# A helical minibinder against an Arabidopsis complex I subunit

The target was NADH dehydrogenase [ubiquinone] 1 alpha subcomplex subunit 2 from Arabidopsis thaliana, and the binder was a 76-residue miniprotein.

Target sequence: MAWRGSISKSMKELRILLCQSSPASAPTRTFVEKNYKDLKSLNPKLPILIRECSGVQPQMWARYDMGVERCVNLDGLTEPQILKALENLVKSGATKA

Starting binder: SDLILEVAKYMTLEELYKDVEFYLELYEKGKAGKREALKLKYFVRALIKKAKEEKDDRYKDAIRRAKKVLKEYFGQ

Predicted structure:
């Protein structure tokens, strides 16, 4: 899990969007509840924005250098799969596709 | 909404400010319903508290705009 301390070296901003009432967003809500504090503690200068709004599909956005952004659809993912998606965003940012 | 209350405890001033601006933009675009207005309320209250604690007055305009929106929306 060493990559969790290196997120701010890879990206400039992390955003997580979810619907406050949709069952599709429940795993994403749980992921944030379980992981937000640790991710902030390990990356205190990284903005991690949590945005609940009506009708949005659960999704994760990473903003990198030069304004490059990548999005992962979280619909249908379990909590461990959401953590893996974050890991991929962290490692992919270091290796521009 | 319980999620927003929990995460707000650990958010920085910059994060609180960015989320306040996000919900203000939703309101300005006509995309904010009651639930979004409640989230704006929670985030701006947290922003006010943390800005006071850190003696940081950079966010006064955002706070003023948020209070106006909340007054318009909830009739207070």
């Amino acid at each position: 899990m060493a990559w969790r301390g290196s997120i701010s070296k890879s990206m400039k901003e992390l955003r997580i969007l979810l619907c406050q009432s949709s069952p599709a967003s429940a795993p994403t809500r749980t992921f944030v509840e379980k992981n937000y504090k640790d991710l902030k503690s390990l990356n205190p200068k990284l903005p991690i924005l949590i945005r609940e709004c009506s009708g949005v599909q659960p999704q994760m956005w990473a903003r990198y250098d030069m304004g490059v952004e990548r999005c992962v659809n979280l619909d249908g993912l379990t909590e461990p799969q959401i953590l893996k998606a974050l890991e991929n965003l962290v490692k992919s940012g270091a290796t521009k596709a | 909404s319980d999620l927003i209350l929990e995460v707000a405890k650990y958010m920085t001033l910059e994060e609180l400010y960015k989320d306040v601006e996000f919900y203000l933009e939703l309101y300005e675009k006509g995309k904010a319903g009651k639930r979004e207005a409640l989230k704006l309320k929670y985030f701006v209250r947290a922003l006010i508290k943390k800005a006071k604690e850190e003696k940081d007055d950079r966010y006064k305009d955002a706070i003023r705009r948020a209070k106006k929106v909340l007054k318009e929306y909830f009739g207070q």

The site on the target combined a helical face, including V32, Y36 and K40, with a strand running from I48 to E52 and loops carrying Q20, P44 and S54. Every structure here was predicted, and every binding outcome was inferred from those models without measurement.

Each variant was compared with the parent sequence, meaning the best design at that point, and its swaps were kept only where stated. Residues belong to the binder unless assigned to the target.

## Helix 1 and the turn into helix 2

V7K with E15M was predicted to impair binding greatly. V7 had rested against target Y36 and I50, while E15 paired with target K40 and hydrogen-bonded to the target's I48 backbone. The variant could not be placed reliably. Burying a charge, losing a salt bridge, or both may have been responsible.

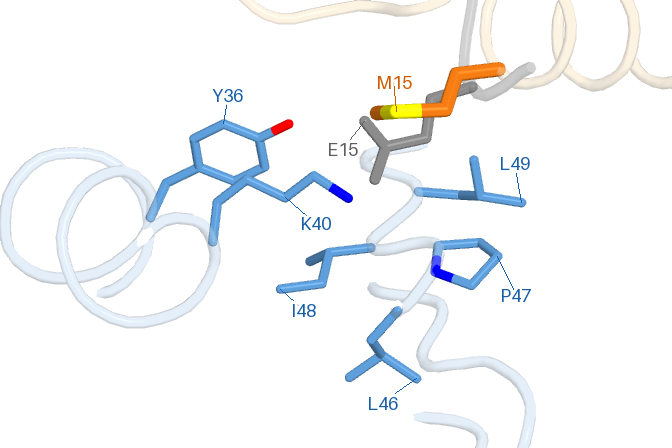
E15M is shown near target K40, P47, I48 and L49, with the old side chain gray, the new one orange and target residues blue. The close-ups each come from a single predicted structure, whose polar contacts are dashed; a bond that most other predictions lack is treated as absent in the text.

M11V, in the loop after helix 1, ranked far worse. Both side chains only grazed target Y36, so the local contacts did not explain the drop, although L3 and E15 lost some packing elsewhere.

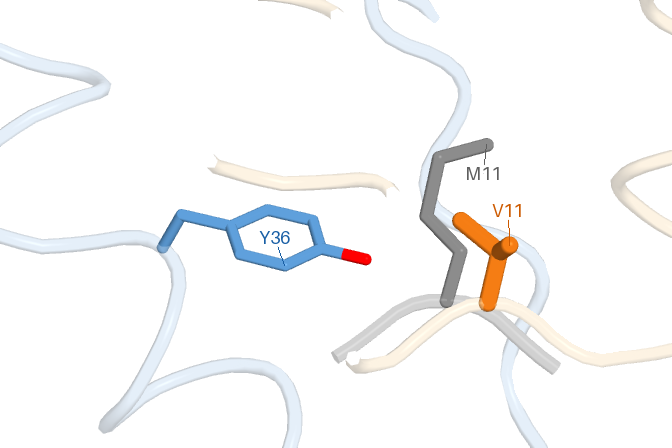
M11V is shown beside target Y36.

## Around target E52 and K40

D19N with K39N was predicted to improve binding, and this variant became the parent sequence. On helix 2, position 19 gave up its salt bridge to target R51. On helix 3, N39 replaced the lysine's salt bridge to target E52 with hydrogen bonds to that residue's side chain and backbone, while R35 took over the charge pairing. A short amide may suit this strand edge, though both swaps came together.

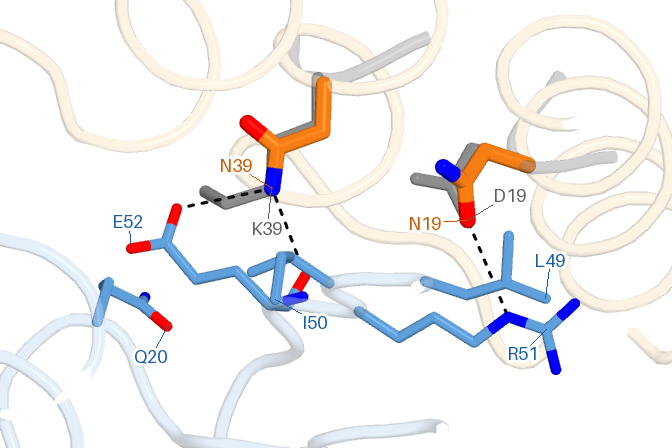
K39N and D19N are shown with target Q20 and L49 through E52.

R35N, on helix 3, left the ranking essentially unchanged. Asparagine lost the salt bridge to target E52 but stayed against target Q20 and hydrogen-bonded to it, apparently an even trade.

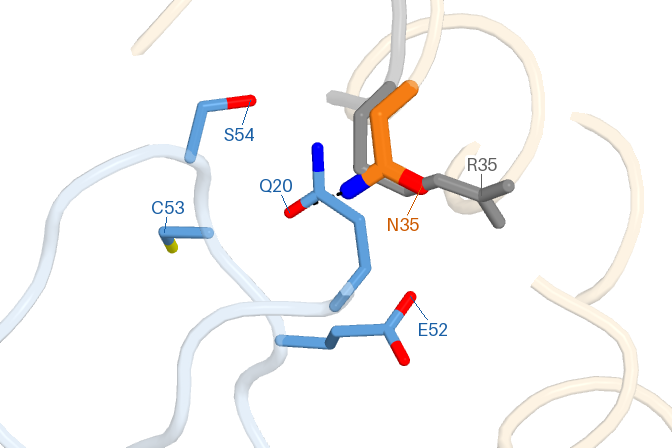
R35N is shown with target Q20, E52, C53 and S54.

The variant carrying T12N and E15D was predicted to bind more tightly, and both swaps were kept. Loop residue N12 reached the backbone of target P44, which threonine had only brushed. The shorter D15 shed the glutamate's packing but preserved its bonds to target K40 and the I48 backbone.

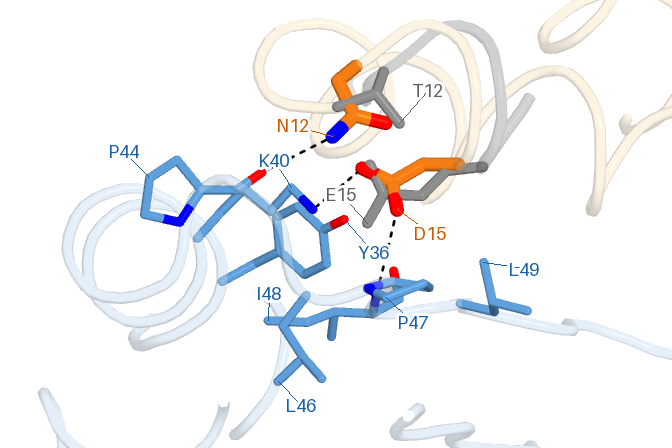
E15D and T12N are shown near target K40, P44 and I48.

N12D together with N39K ranked worse. D12 lost the bond to target P44. K39 regained its salt bridge to target E52, but the asparagine's hydrogen bonds and the R35 pairing disappeared, consistent with a preference for the amide at 39.

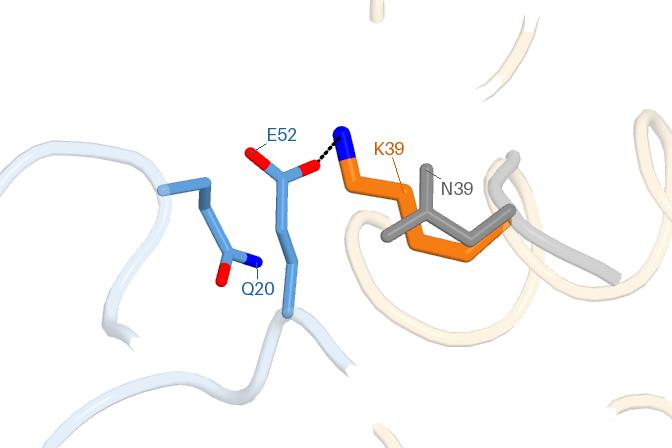
N39K is shown with target Q20 and E52.

## Helix 1 and the patch around target Q20

With L3N and V7A, the design was less likely to bind, by the model. N3 found the backbone of target R29 but left target L18 and E33, and A7 no longer reached target I50. Helix 1 probably needed the lost nonpolar bulk.

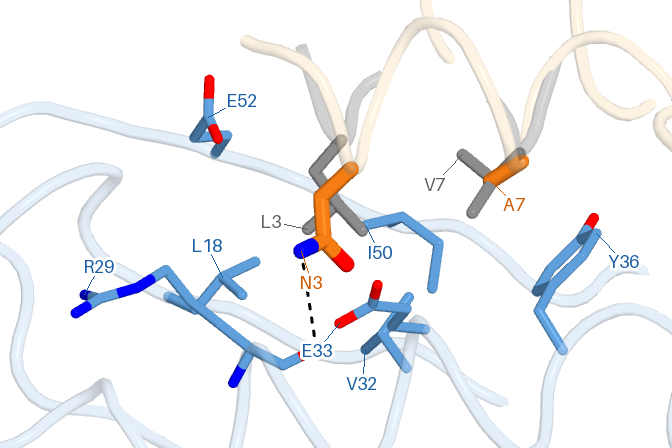
L3N and V7A are shown against target L18, R29, V32, Y36 and I50.

Combining I4K, F22Y and R35N was predicted to weaken binding. K4 exchanged packing against target I50 and E52 for a salt bridge to the latter, Y22 lost target C53, and N35 traded target E52 for a hydrogen bond to target S54. Since R35N alone had been neutral, suspicion fell on the other two.

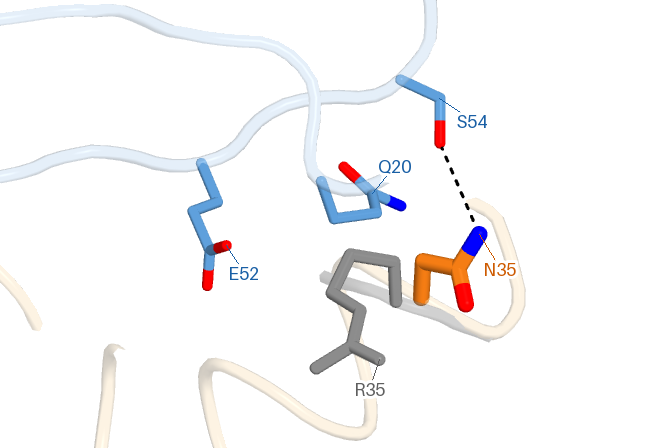
R35N is shown with target Q20, E52 and S54.

F22D with R35D ranked far worse. The F22 ring on helix 2 had covered target R51 and C53, whereas aspartate offered only a salt bridge to the arginine. D35 hydrogen-bonded to target Q20 but could not pair with target E52. Losing the ring or adding acid near that glutamate could each have been costly.

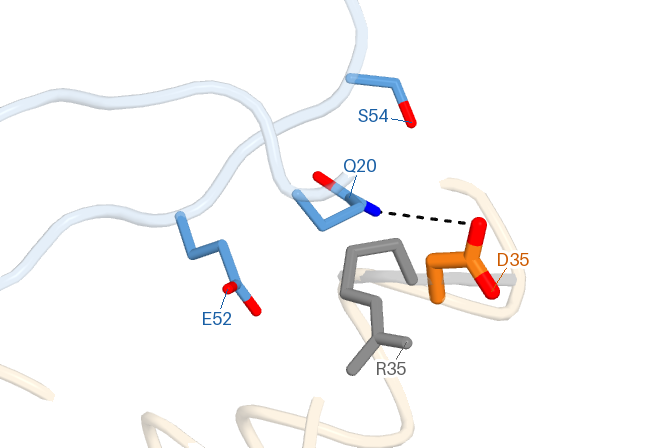
R35D is shown with target Q20, E52 and S54.

Y10E plus R35N made no appreciable difference to predicted binding. On helix 1, glutamate lay against target Y36 and K37 as tyrosine had, suggesting that the ring was dispensable. N35 again bonded to target Q20.

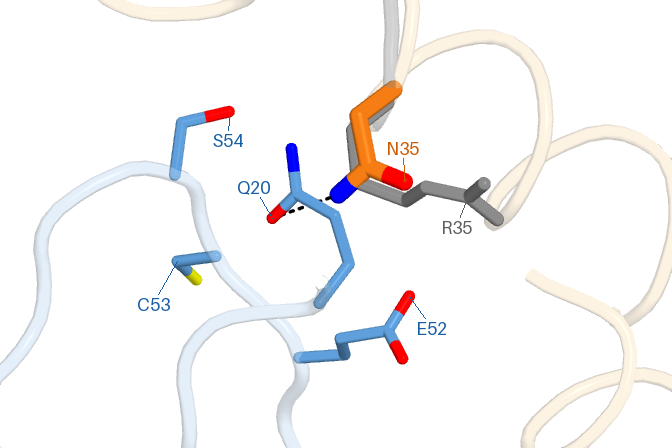
R35N is shown among target Q20, E52, C53 and S54.

L3Q, N19L and E36I together ranked level with the parent sequence. Q3 largely withdrew from the target, and I36 on helix 3 let go of target C53 and S54, while L19 lay against target L49 and R51. Gains may have offset losses.

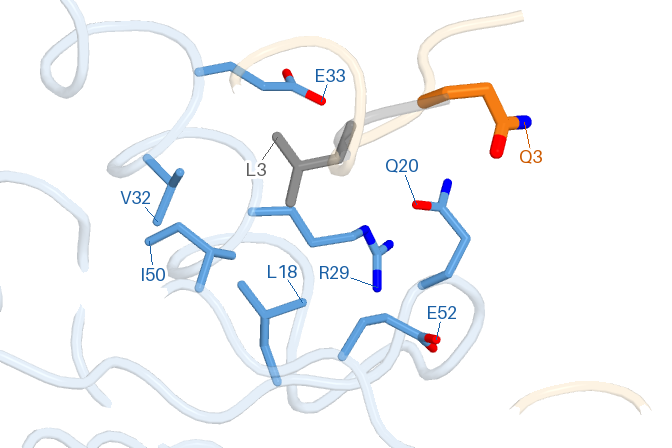
L3Q is shown near target L18, Q20, V32 and E33.

R35N alone, on this parent sequence, was predicted to leave binding about the same. A hydrogen bond to target Q20 once more replaced the salt bridge to target E52.

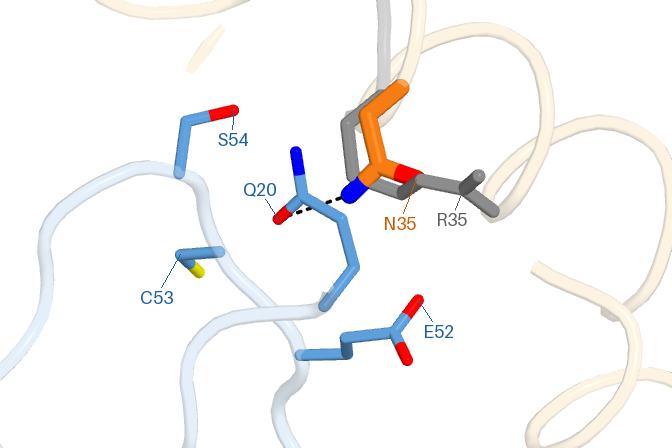
R35N is shown beside target Q20, E52, C53 and S54.

The N39T and D57T variant was predicted to bind far more weakly. T39 scarcely reached target E52 and made neither of the asparagine's hydrogen bonds, and R35 lost its salt bridge too. Loop position 57 had no persistent target contact either way, making N39T the likelier cause, though an effect on the fold remained possible.

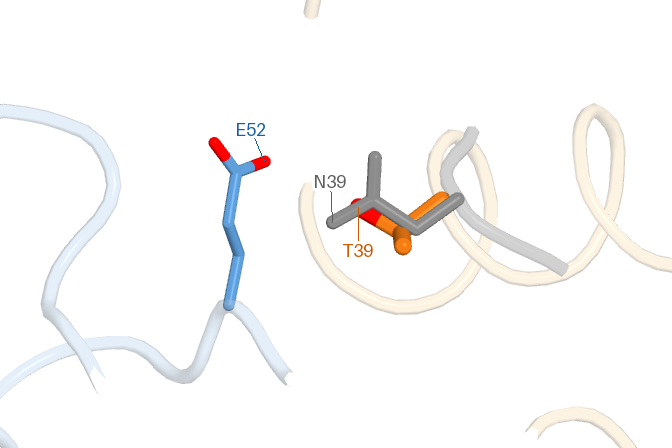
N39T is shown beside target E52.

## The target's exposed backbone and neighbouring helix

N12T with V20A ranked about the same. The bond to target P44 disappeared, and position 20 on helix 2 stayed out of the interface. That bond therefore seemed optional, hinting that E15D had mattered more in the earlier pair.

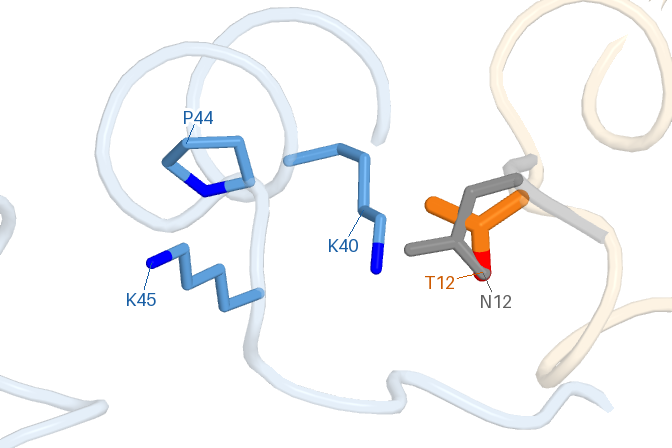
N12T is shown with target K40, P44 and K45.

F43Y was predicted to improve binding and entered the parent sequence. The phenylalanine on helix 3 had merely skimmed target I50, whereas tyrosine hydrogen-bonded to its backbone. The added hydroxyl probably satisfied an exposed group on the strand. K18 and N19 also gained hydrogen bonds to target R51.

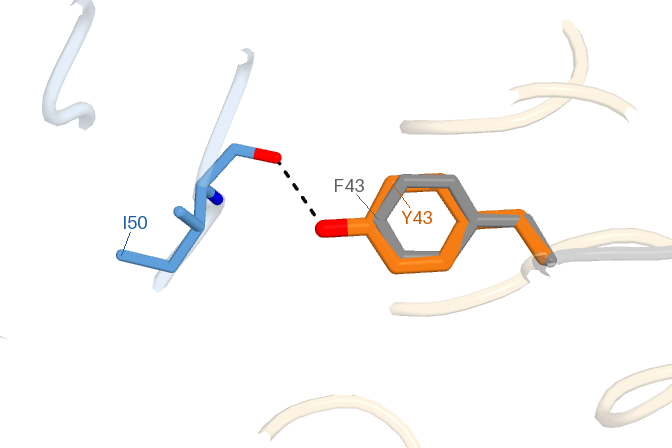
F43Y is shown beside target I50.

D2Q with L3D made binding less likely, by the model. Position 2, previously free near the N-terminus, bonded through its backbone to target Q20, but D3 abandoned the leucine's contacts with target L18, R29, V32 and E33. An acid plausibly fitted poorly on a partly nonpolar patch beside a glutamate.

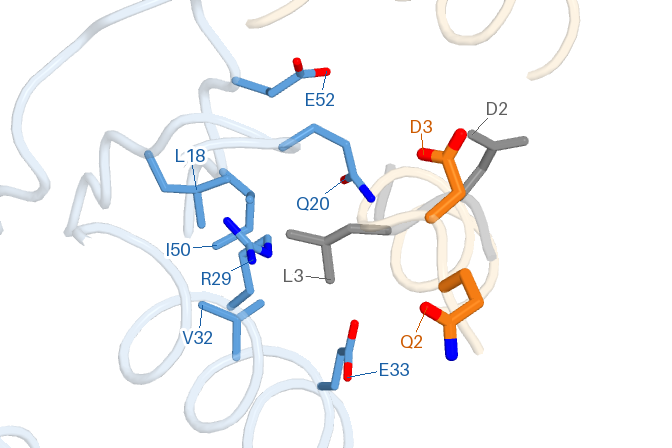
L3D and D2Q are shown near target L18, Q20, R29, V32 and E33.

L5K, N19L and D56N ranked slightly better, and all three were carried forward. L19 stayed against target L49 and lost the hydrogen bond to target R51. Neither position 5 on helix 1 nor loop position 56 engaged the target steadily. Leucine may suit its nonpolar neighbour, but the contacts did not clearly explain the small gain.

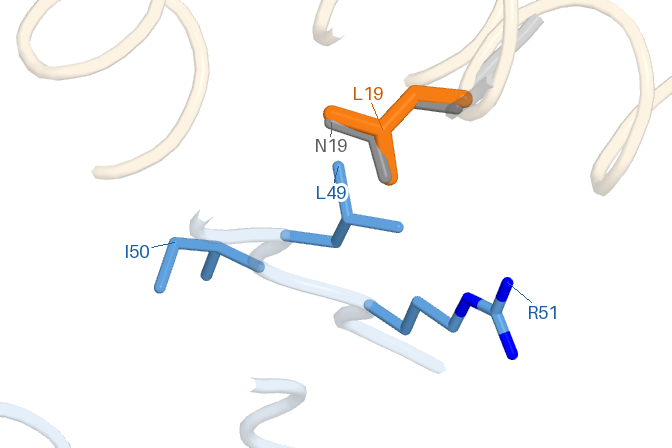
N19L is shown with target L49, I50 and R51.

M11F with R35S was predicted to impair binding severely. F11 touched target Y36 and I50 as methionine had, yet V7 and Y43 both lost their hold on target I50, perhaps displaced by the rigid ring. S35 gave up the salt bridge to target E52 and most contact with target Q20, so either swap could have contributed.

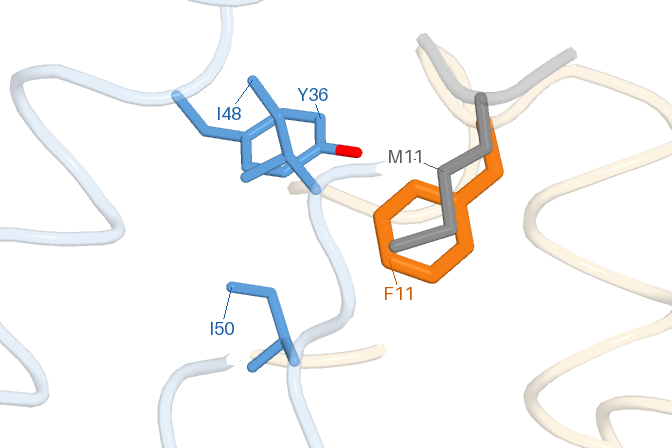
M11F is shown with target Y36, I48 and I50.

D15E, L19E and Y43F together left predicted binding about where it was. E15 kept the aspartate's polar contacts, and F43 lost the bond to the backbone of target I50. E19 bonded to that backbone instead and paired with target R51, which may have compensated.

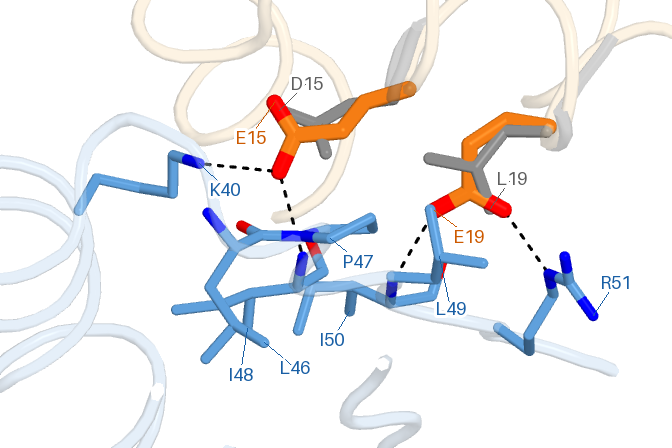
D15E and L19E are shown with target K40 and L46 through R51.

## The whole interface

The best design was the L5K, N19L and D56N variant, which also carried T12N, E15D, K39N and F43Y. It ranked far better than the start, and its interface was predicted with confidence.

Final binder: SDLIKEVAKYMNLEDLYKLVEFYLELYEKGKAGKREALNLKYYVRALIKKAKEEKNDRYKDAIRRAKKVLKEYFGQ

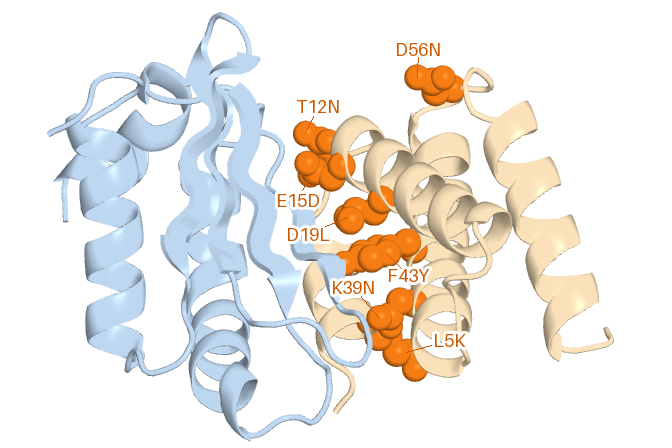
The final complex is shown with the target pale blue, the binder pale orange and side chains that differ from the start as orange spheres.

The predictions favored a nonpolar face of L3, I4, V7 and M11 against the target's helix and I50. Charges at 3, 4 or 7 appeared only in poorer variants, always alongside other swaps, while Q3 and E10 were tolerated in combination. Methionine was preferred to valine at 11, and possibly to phenylalanine.

Along the target's strand, the models favored side chains that hydrogen-bond to backbone: an acid at 15 for target I48, also pairing with target K40, tyrosine at 43 for target I50, and asparagine at 39 for target E52. Phenylalanine at 22 seemed worth keeping over target R51 and C53. Positions 12 and 19 were more permissive, and 35 accepted arginine or asparagine. The main thing to avoid, by these predictions, was trading nonpolar packing or a backbone hydrogen bond for a salt bridge alone.